Reading a nanobody interface with thiamine biosynthesis protein S

The target is thiamine biosynthesis protein S from Chrysochromulina, or possibly one domain of it, and the binder is a nanobody. All structures here are computer models, and all binding effects are predicted from them rather than measured.

Target sequence: MQKQLKILKINGFKCFFQEPFSVLELTNYMGFNKNVIVVDYNGYILEVTSWPKTFLKHNDCLEILSMAGGG

Starting nanobody: QVQLVESGGGLVQAGGSLRLSCAASGIFGMFRLWAWYRQDPGKQRALVARINSSGDTDYDDSVKGRFTISRDNAKNTVHLQMNSLKPEDTAVYYCNASFPFFLFEYWGQGTQVTVSS

This is the structural model for those sequences.
């Protein structure tokens, strides 16, 4: 039985995945420094404590933003 | 938007050296796999070298011992040091960066390398 491909958008780019991933696992895999980024999950800022409990679903949209630079 | 920007190509005499660089702009963290491909006129793109996140490398037999791929994770860049260049190395060189687990890859627009005798 073939696993179904799911679609995820990261910063506007279409990505495909089969296995469930949490937001924490995603940020680890992509090598982000978690202390300097903000994750917008489907239009909402996702606090870091929620990353291990938030699992990516088909058609989810992530915007990963840098907190670098004050004003 | 993410772009891969190659640099370092050009014209060089046989026996010379060039260093290609490819930098990712935008926010993608650290790509898991980088590669260089080249395309001879009228042919398909062919793998030249690749390097994974652990630093493991793989080279086409025609360039082993002459070319060295390296990555700088802090700058999210990849380099190809090309030594002992031959006219047969003349091609457009493309960088490729990917997160294979997501079936996600990005290509640069290519940089011309021309090796004259």
């Amino acid at each position: 039985m073939q696993k179904q491909l799911k679609i995820l958008k990261i910063n506007g780019f279409k990505c495909f995945f089969q296995e469930p991933f949490s937001v924490l696992e995603l940020t680890n895999y992509m090598g982000f420094n978690k202390n300097v980024i903000v994750v917008d999950y489907n239009g909402y800022i996702l606090e870091v404590t929620s990353w291990p409990k938030t699992f990516l679903k088909h058609n989810d949209c992530l915007e990963i933003l840098s907190m670098a630079g004050g004003g | 938007q993410v772009q891969l920007v190659e640099s370092g190509g050009g014209l060089v005499q046989a026996g010379g050296s060039l260093r290609l660089s490819c930098a990712a702009s935008g926010i993608f963290g650290m790509f898991r796999l980088w590669a260089w491909y080249r395309q001879d006129p009228g042919k398909q793109r062919a793998l030249v070298a690749r390097i994974n996140s652990s630093g493991d490398t793989d080279y086409d037999d025609s360039v082993k011992g002459r070319f060295t791929i390296s990555r700088d994770n802090a700058k999210n860049t990849v380099h190809l040091q090309m030594n002992s260049l031959k006219p047969e190395d003349t091609a457009v060189y493309y960088c490729n960066a990917s997160f294979p687990f997501f079936l996600f890859e990005y290509w640069g627009q290519g940089t011309q390398v021309t090796v004259s005798s």

Residues are numbered sequentially along each chain, without an antibody numbering scheme. Mutations always belong to the binder, and each design is compared with its parent, the best design so far.

The starting nanobody sits on a largely hydrophobic surface. In CDR3, Phe99, Phe101 and Phe102 gather around target Tyr29 on a helix, while Phe102 also forms a backbone hydrogen bond with target Phe16 on a strand. Binder Val2, Phe28, Phe104 and Tyr106 surround target Phe13. In CDR1, binder Met30 makes a backbone hydrogen bond with the target's own Met30.

1. Problem: Would p.Pro100Leu/p.Leu103Ile loosen the nanobody's grip? Solution: Yes, its predicted grip loosens. In the parent's CDR3, Pro100 only grazes target Tyr29, while Leu103 rests on target Leu5 and Phe16. The variant has no reliable pose. Losing proline's rigidity or moving the branch of residue 103 nearer the backbone may disturb the loop.

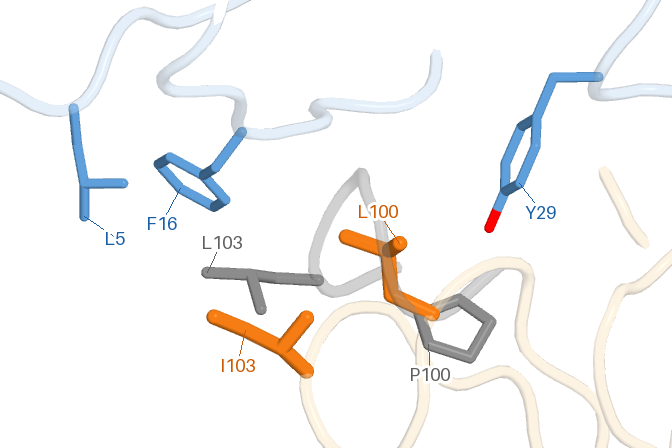
Close-up of p.Pro100Leu/p.Leu103Ile laid onto the parent's pose by target Leu5, Phe16 and Tyr29, with old side chains gray, new ones orange and target residues blue. The close-ups each come from a single predicted structure, whose polar contacts are dashed; the description keeps to bonds found in a majority of the models.

2. Problem: What does p.Gly29Val/p.Phe104Gln do to affinity? Solution: It lowers the predicted affinity. Binder Gly29 in CDR1 lightly brushes target Met30, Gly31 and Phe32, and binder Phe104 lies against target Phe13 and Cys15. The new complex cannot be placed with confidence. Polar glutamine may suit that greasy patch poorly, though valine could also strain CDR1.

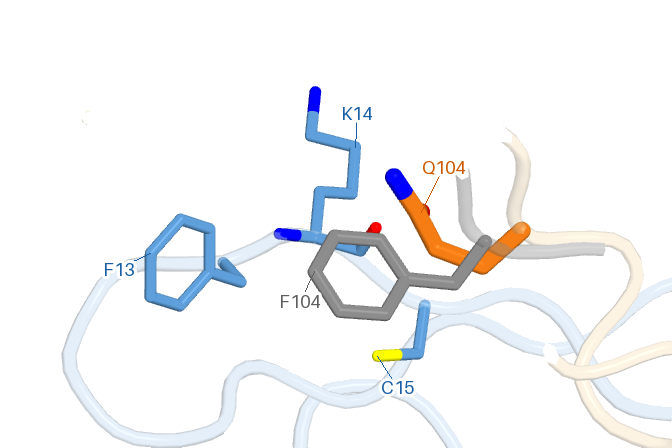
Close-up of p.Phe104Gln with target Phe13, Lys14 and Cys15.

3. Problem: If built, would p.Phe28Met/p.Tyr106His beat the parent? Solution: Probably not; it is predicted to fall short. Both original rings, one in CDR1 and one in CDR3, lean on target Phe13. Flexible methionine and more polar histidine may cover it less well, but the modelled pose is too uncertain to tell.

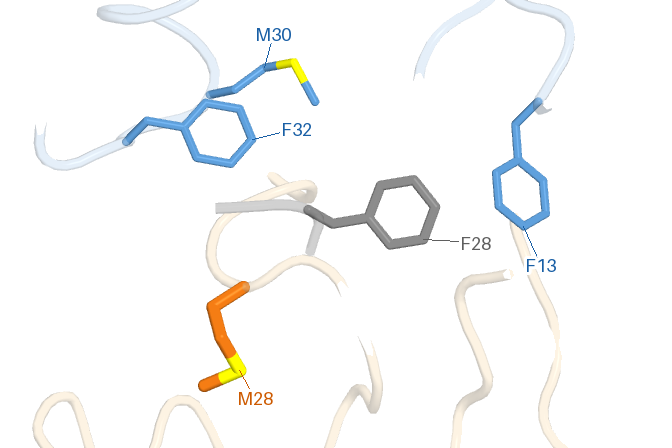
Close-up of p.Phe28Met laid onto the parent's pose, with target Phe13, Met30 and Phe32.

4. Problem: Is p.Gly29Asn/p.Arg32Lys a stronger or weaker binder than the parent? Solution: Weaker, by prediction. Binder Gly29 has little contact to lose, while binder Arg32, also in CDR1, lies against target Tyr29. Lysine keeps the charge but lacks the flat guanidinium group that stacks well on rings. With no dependable pose, that explanation remains a guess.

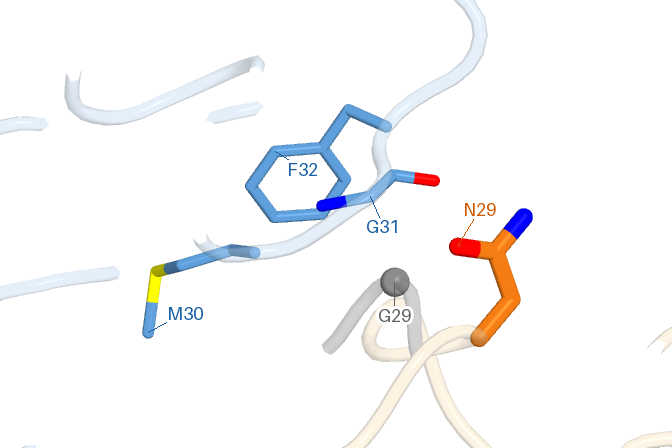
Close-up of p.Gly29Asn with target Met30, Gly31 and Phe32.

5. Problem: Would p.Pro100Leu/p.Phe101Ile lose grip on the target? Solution: Yes, its grip is expected to loosen. Beside the lightly touching Pro100, binder Phe101 packs against target Phe21 and Tyr29, and its backbone hydrogen-bonds to that tyrosine. No clear binding arrangement emerges. Isoleucine may be too short to span those rings, or the loop may miss its proline.

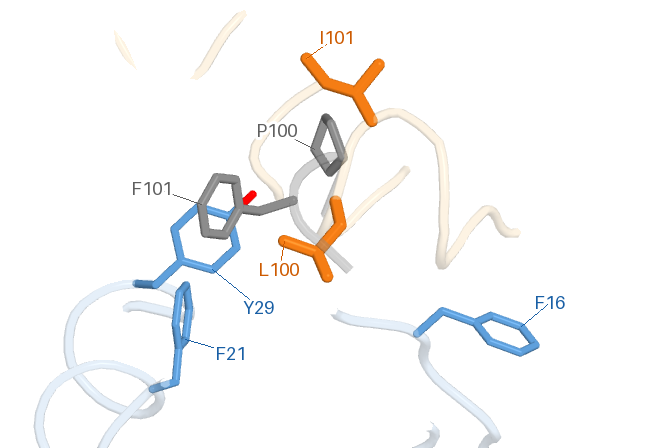
Close-up of p.Pro100Leu/p.Phe101Ile laid onto the parent's pose, with target Phe16, Phe21 and Tyr29.

6. Problem: How does p.Phe99Thr/p.Phe102Trp affect affinity? Solution: The computed affinity drops. Binder Phe99 covers target Tyr29 and Met30, and binder Phe102 nestles among target Cys15, Phe21, Leu26, Tyr29 and Met30. The variant's position is unresolved. Threonine offers less hydrophobic surface, and tryptophan may be too bulky for the pocket.

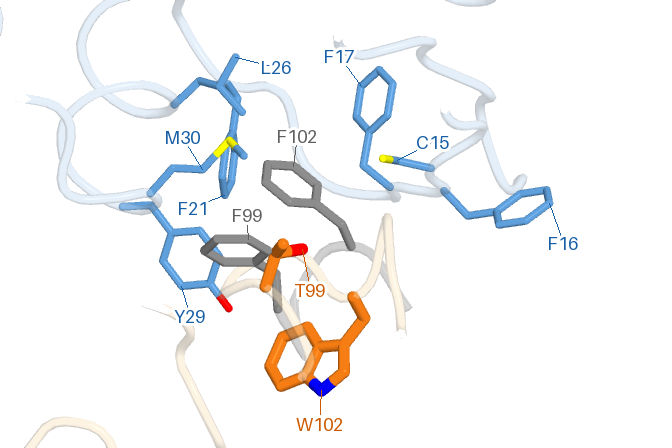
Close-up of p.Phe99Thr/p.Phe102Trp laid onto the parent's pose, with target Cys15, Phe16, Phe17, Phe21, Leu26, Tyr29 and Met30.

7. Problem: Would p.Gly29Thr/p.Leu103Ile outperform the parent? Solution: Probably not; the prediction puts it behind. Binder Gly29 skims the target around Gly31, and binder Leu103 meets target Leu5 and Phe16. No trustworthy pose shows what replaces these contacts. Both new residues branch next to the backbone, which could restrict their loops.

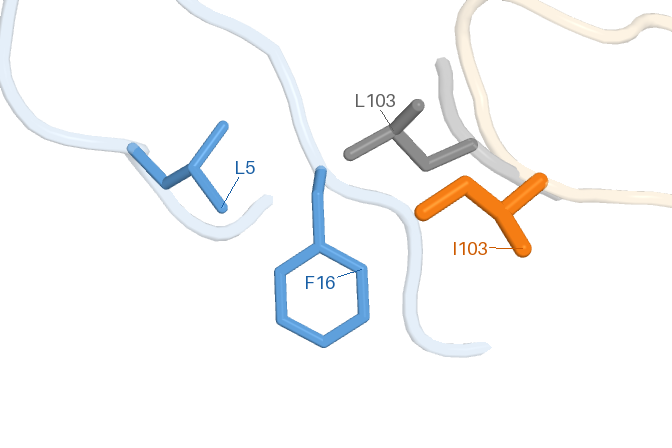
Close-up of p.Leu103Ile with target Leu5 and Phe16.

8. Problem: Does p.Phe101Arg/p.Tyr106Phe bind more strongly or more weakly? Solution: Much more strongly in the prediction, and it becomes the parent. Binder Arg101 keeps the packing on target Phe21 and Tyr29 and the backbone bond to Tyr29, and adds a salt bridge to target Glu19. Binder Phe106 stays on target Phe13 without the hydroxyl. Elsewhere, binder Val2 leaves target Phe13, Ile27 loses its backbone bond to target Asn11, and Phe102 leaves target Met30. The salt bridge plausibly drives the gain, since arginine can lie along rings and still reach an acid, but neither mutation is tested alone.

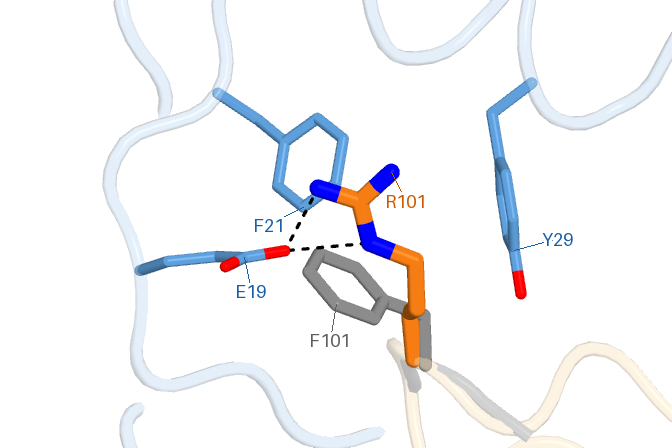
Close-up of p.Phe101Arg with target Glu19, Phe21 and Tyr29.

9. Problem: Would p.Pro100Tyr/p.Arg101Gly weaken the hold on the target? Solution: Yes, the predicted hold is far weaker. Tyrosine replaces the proline near target Tyr29, and glycine removes the side chain that reaches target Glu19, Phe21 and Tyr29. The model finds no convincing pose, perhaps because CDR3 loses both an anchor and its stiffness.

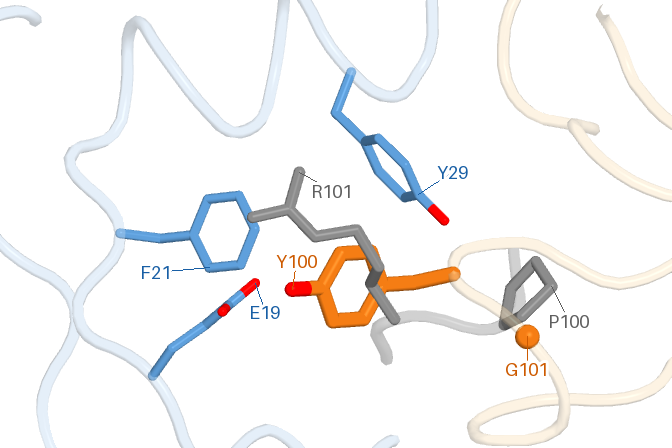
Close-up of p.Pro100Tyr/p.Arg101Gly laid onto the parent's pose, with target Glu19, Phe21 and Tyr29.

10. Problem: What happens to affinity with p.Phe99Leu/p.Leu103Ile? Solution: It is predicted to fall. Binder Leu99 still meets target Tyr29 and Met30, but Ile103 only grazes target Leu5 and Phe16, where leucine sat firmly on Phe16. Binder Phe102 also loses target Cys15, although Gln1 and Val2 gain contact with target Phe13. Looser CDR3 packing may explain the decline, consistent with the earlier Ile103 designs.

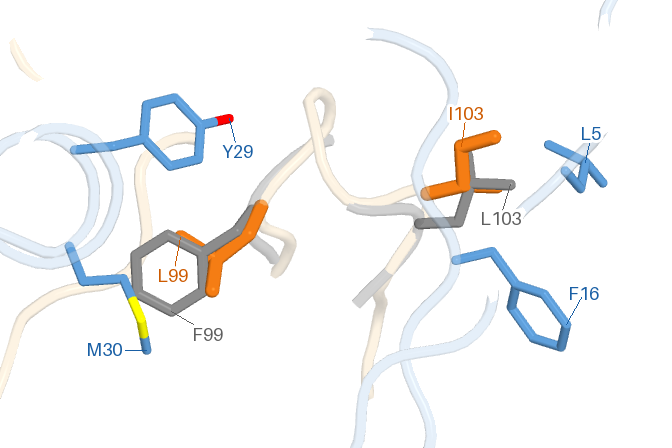
Close-up of p.Phe99Leu/p.Leu103Ile with target Leu5, Phe16, Tyr29 and Met30.

11. Problem: Assuming p.Met30Arg/p.Phe104Leu were made, would it beat the parent? Solution: Most likely, yes; it is predicted to bind better and is carried forward. Binder Arg30 retains the backbone bond to target Met30, which needs no particular side chain. Binder Leu104 touches only target Cys15, where phenylalanine also reached Ile10 and Phe13. Meanwhile binder Val2 regains target Phe13 and Phe102 regains target Met30. A smaller hydrophobe may let its neighbours settle, but the mutated residues' own contacts do not explain the gain.

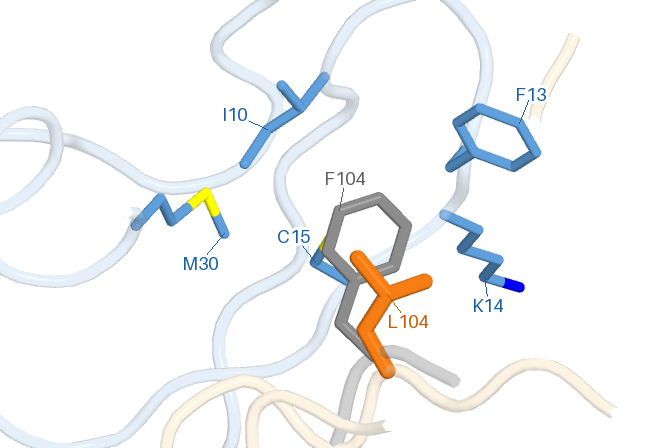
Close-up of p.Phe104Leu with target Ile10, Phe13, Lys14, Cys15 and Met30.

12. Problem: Is p.Phe99Ile/p.Leu103Phe stronger or weaker than the parent? Solution: Far weaker, as modelled. The parent sets Phe99 on target Tyr29 and Met30, and Leu103 on target Phe16. The variant has no settled placement. Both replacements are hydrophobic, which suggests that shape matters at one or both sites.

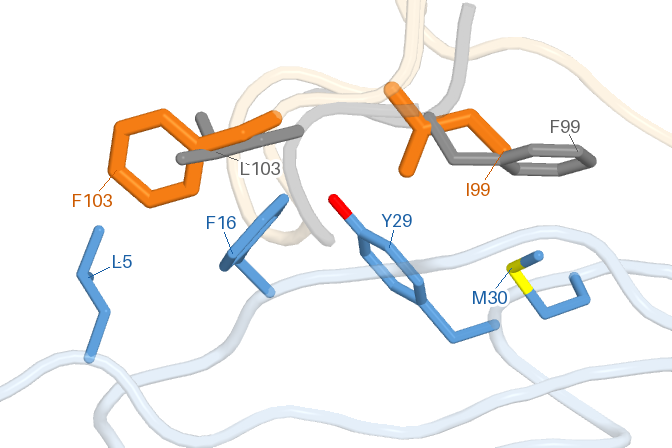
Close-up of p.Phe99Ile/p.Leu103Phe with target Leu5, Phe16, Tyr29 and Met30.

13. Problem: Would p.Ile27Asn/p.Phe28Ile loosen the grip? Solution: No, the predicted grip stays about the same, and the parent is kept. In CDR1, Ile27 makes only glancing contacts, whereas Asn27 hydrogen-bonds through its backbone to target Asn11 and also bonds to the backbone of target Ile64. Binder Ile28 keeps target Phe13 and Met30 but gives up Phe32, and binder Phe102 loses target Phe17. The polar gains may offset the lost packing.

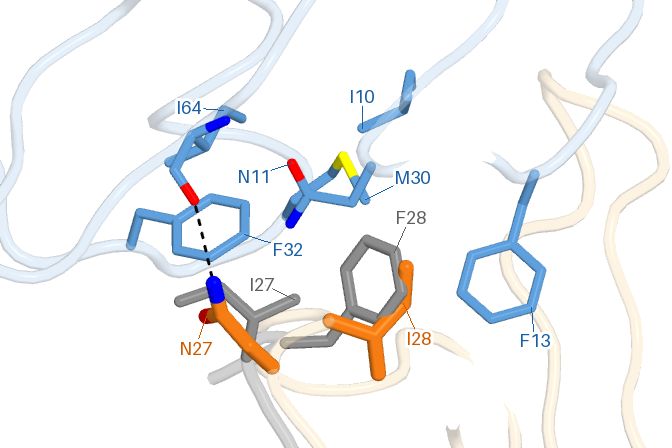
Close-up of p.Ile27Asn/p.Phe28Ile with target Ile10, Asn11, Phe13, Met30, Phe32 and Ile64.

14. Problem: What does p.Phe99Val/p.Arg101Trp do to affinity? Solution: It sharply lowers the computed affinity, and the pose becomes unreliable. Valine has less surface than binder Phe99 to lay on target Tyr29 and Met30. Tryptophan could pack against rings, but cannot replace the salt bridge from binder Arg101 to target Glu19. Either loss could contribute.

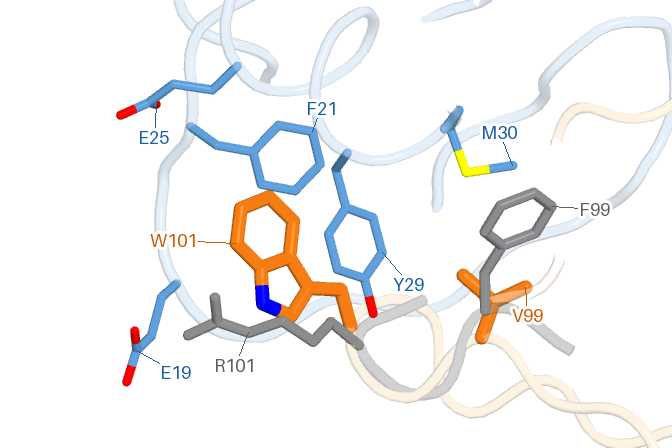
Close-up of p.Phe99Val/p.Arg101Trp with target Glu19, Phe21, Glu25, Tyr29 and Met30.

15. Problem: Would p.Phe28Leu/p.Phe99Gly surpass the parent? Solution: Probably not; it is predicted to fall far short. Binder Phe28 contacts target Phe13, Met30 and Phe32, and binder Phe99 covers target Tyr29 and Met30. The variant yields no credible pose. Since an earlier design holds level with Ile28, removing the side chain at 99 seems the likelier cause.

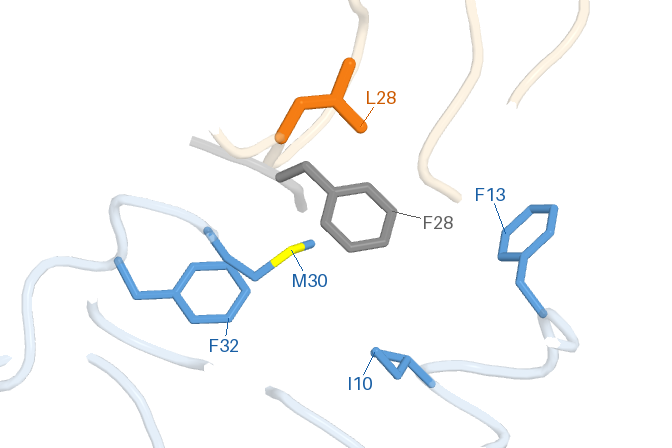
Close-up of p.Phe28Leu with target Ile10, Phe13, Met30 and Phe32.

16. Problem: Is p.Gly29Ser/p.Phe102Ile a stronger or weaker binder? Solution: Stronger in the prediction, so it replaces the parent. Binder Ser29 makes no lasting target contact, where glycine made slight ones. Binder Ile102 keeps target Cys15, Phe21, Leu26 and Met30 and the backbone bond to Phe16, but gives up the ring's contacts with target Leu8, Phe17, Tyr29 and Leu56. Binder Arg30 also loses its backbone bond to target Met30. A compact side chain may fit the pocket with less strain, though the contacts alone do not account for the improvement.

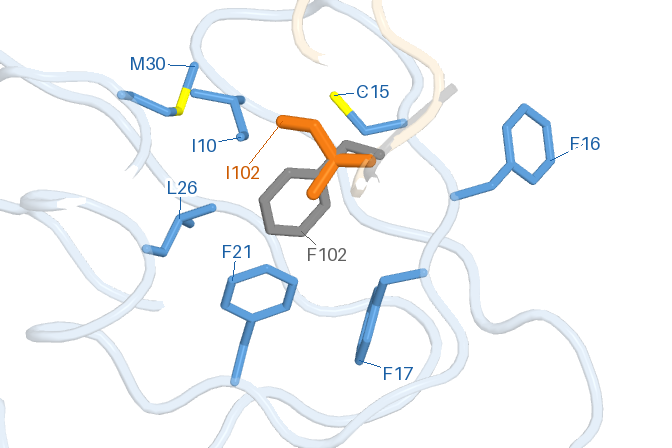
Close-up of p.Phe102Ile with target Ile10, Cys15, Phe16, Phe17, Phe21, Leu26 and Met30.

Design 16 is the best overall, with a confidently modelled interface and far better predicted binding than the start. It carries p.Gly29Ser/p.Met30Arg/p.Phe101Arg/p.Phe102Ile/p.Phe104Leu/p.Tyr106Phe.

Final nanobody: QVQLVESGGGLVQAGGSLRLSCAASGIFSRFRLWAWYRQDPGKQRALVARINSSGDTDYDDSVKGRFTISRDNAKNTVHLQMNSLKPEDTAVYYCNASFPRILLEFWGQGTQVTVSS

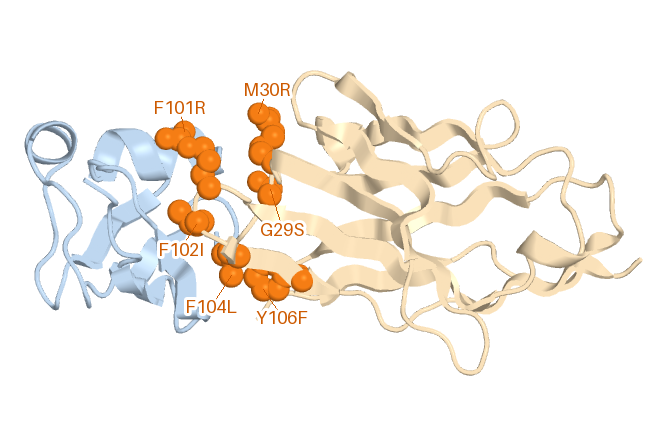
The whole final complex, with the target pale blue, the binder pale orange and side chains that differ from the start as orange spheres.

For this target, the predictions favor a hydrophobic CDR3 with a well-placed positive charge. Binder Arg101 lies along target Phe21 and Tyr29 and reaches Glu19. Phe99 covers target Tyr29 and Met30, and Leu103 rests on target Phe16. Moderate-sized hydrophobes suit positions 102 and 104 near target Cys15, with the backbone of 102 bonded to target Phe16. Binder Val2, Phe28 and Phe106 complete the packing around target Phe13.

The predictions lean against replacing binder Pro100, Arg101 or Leu103, shrinking Phe99, enlarging 102 to tryptophan, putting glutamine at 104, or going beyond serine in size at 29. Because the mutations come in pairs, each of these preferences is an inference.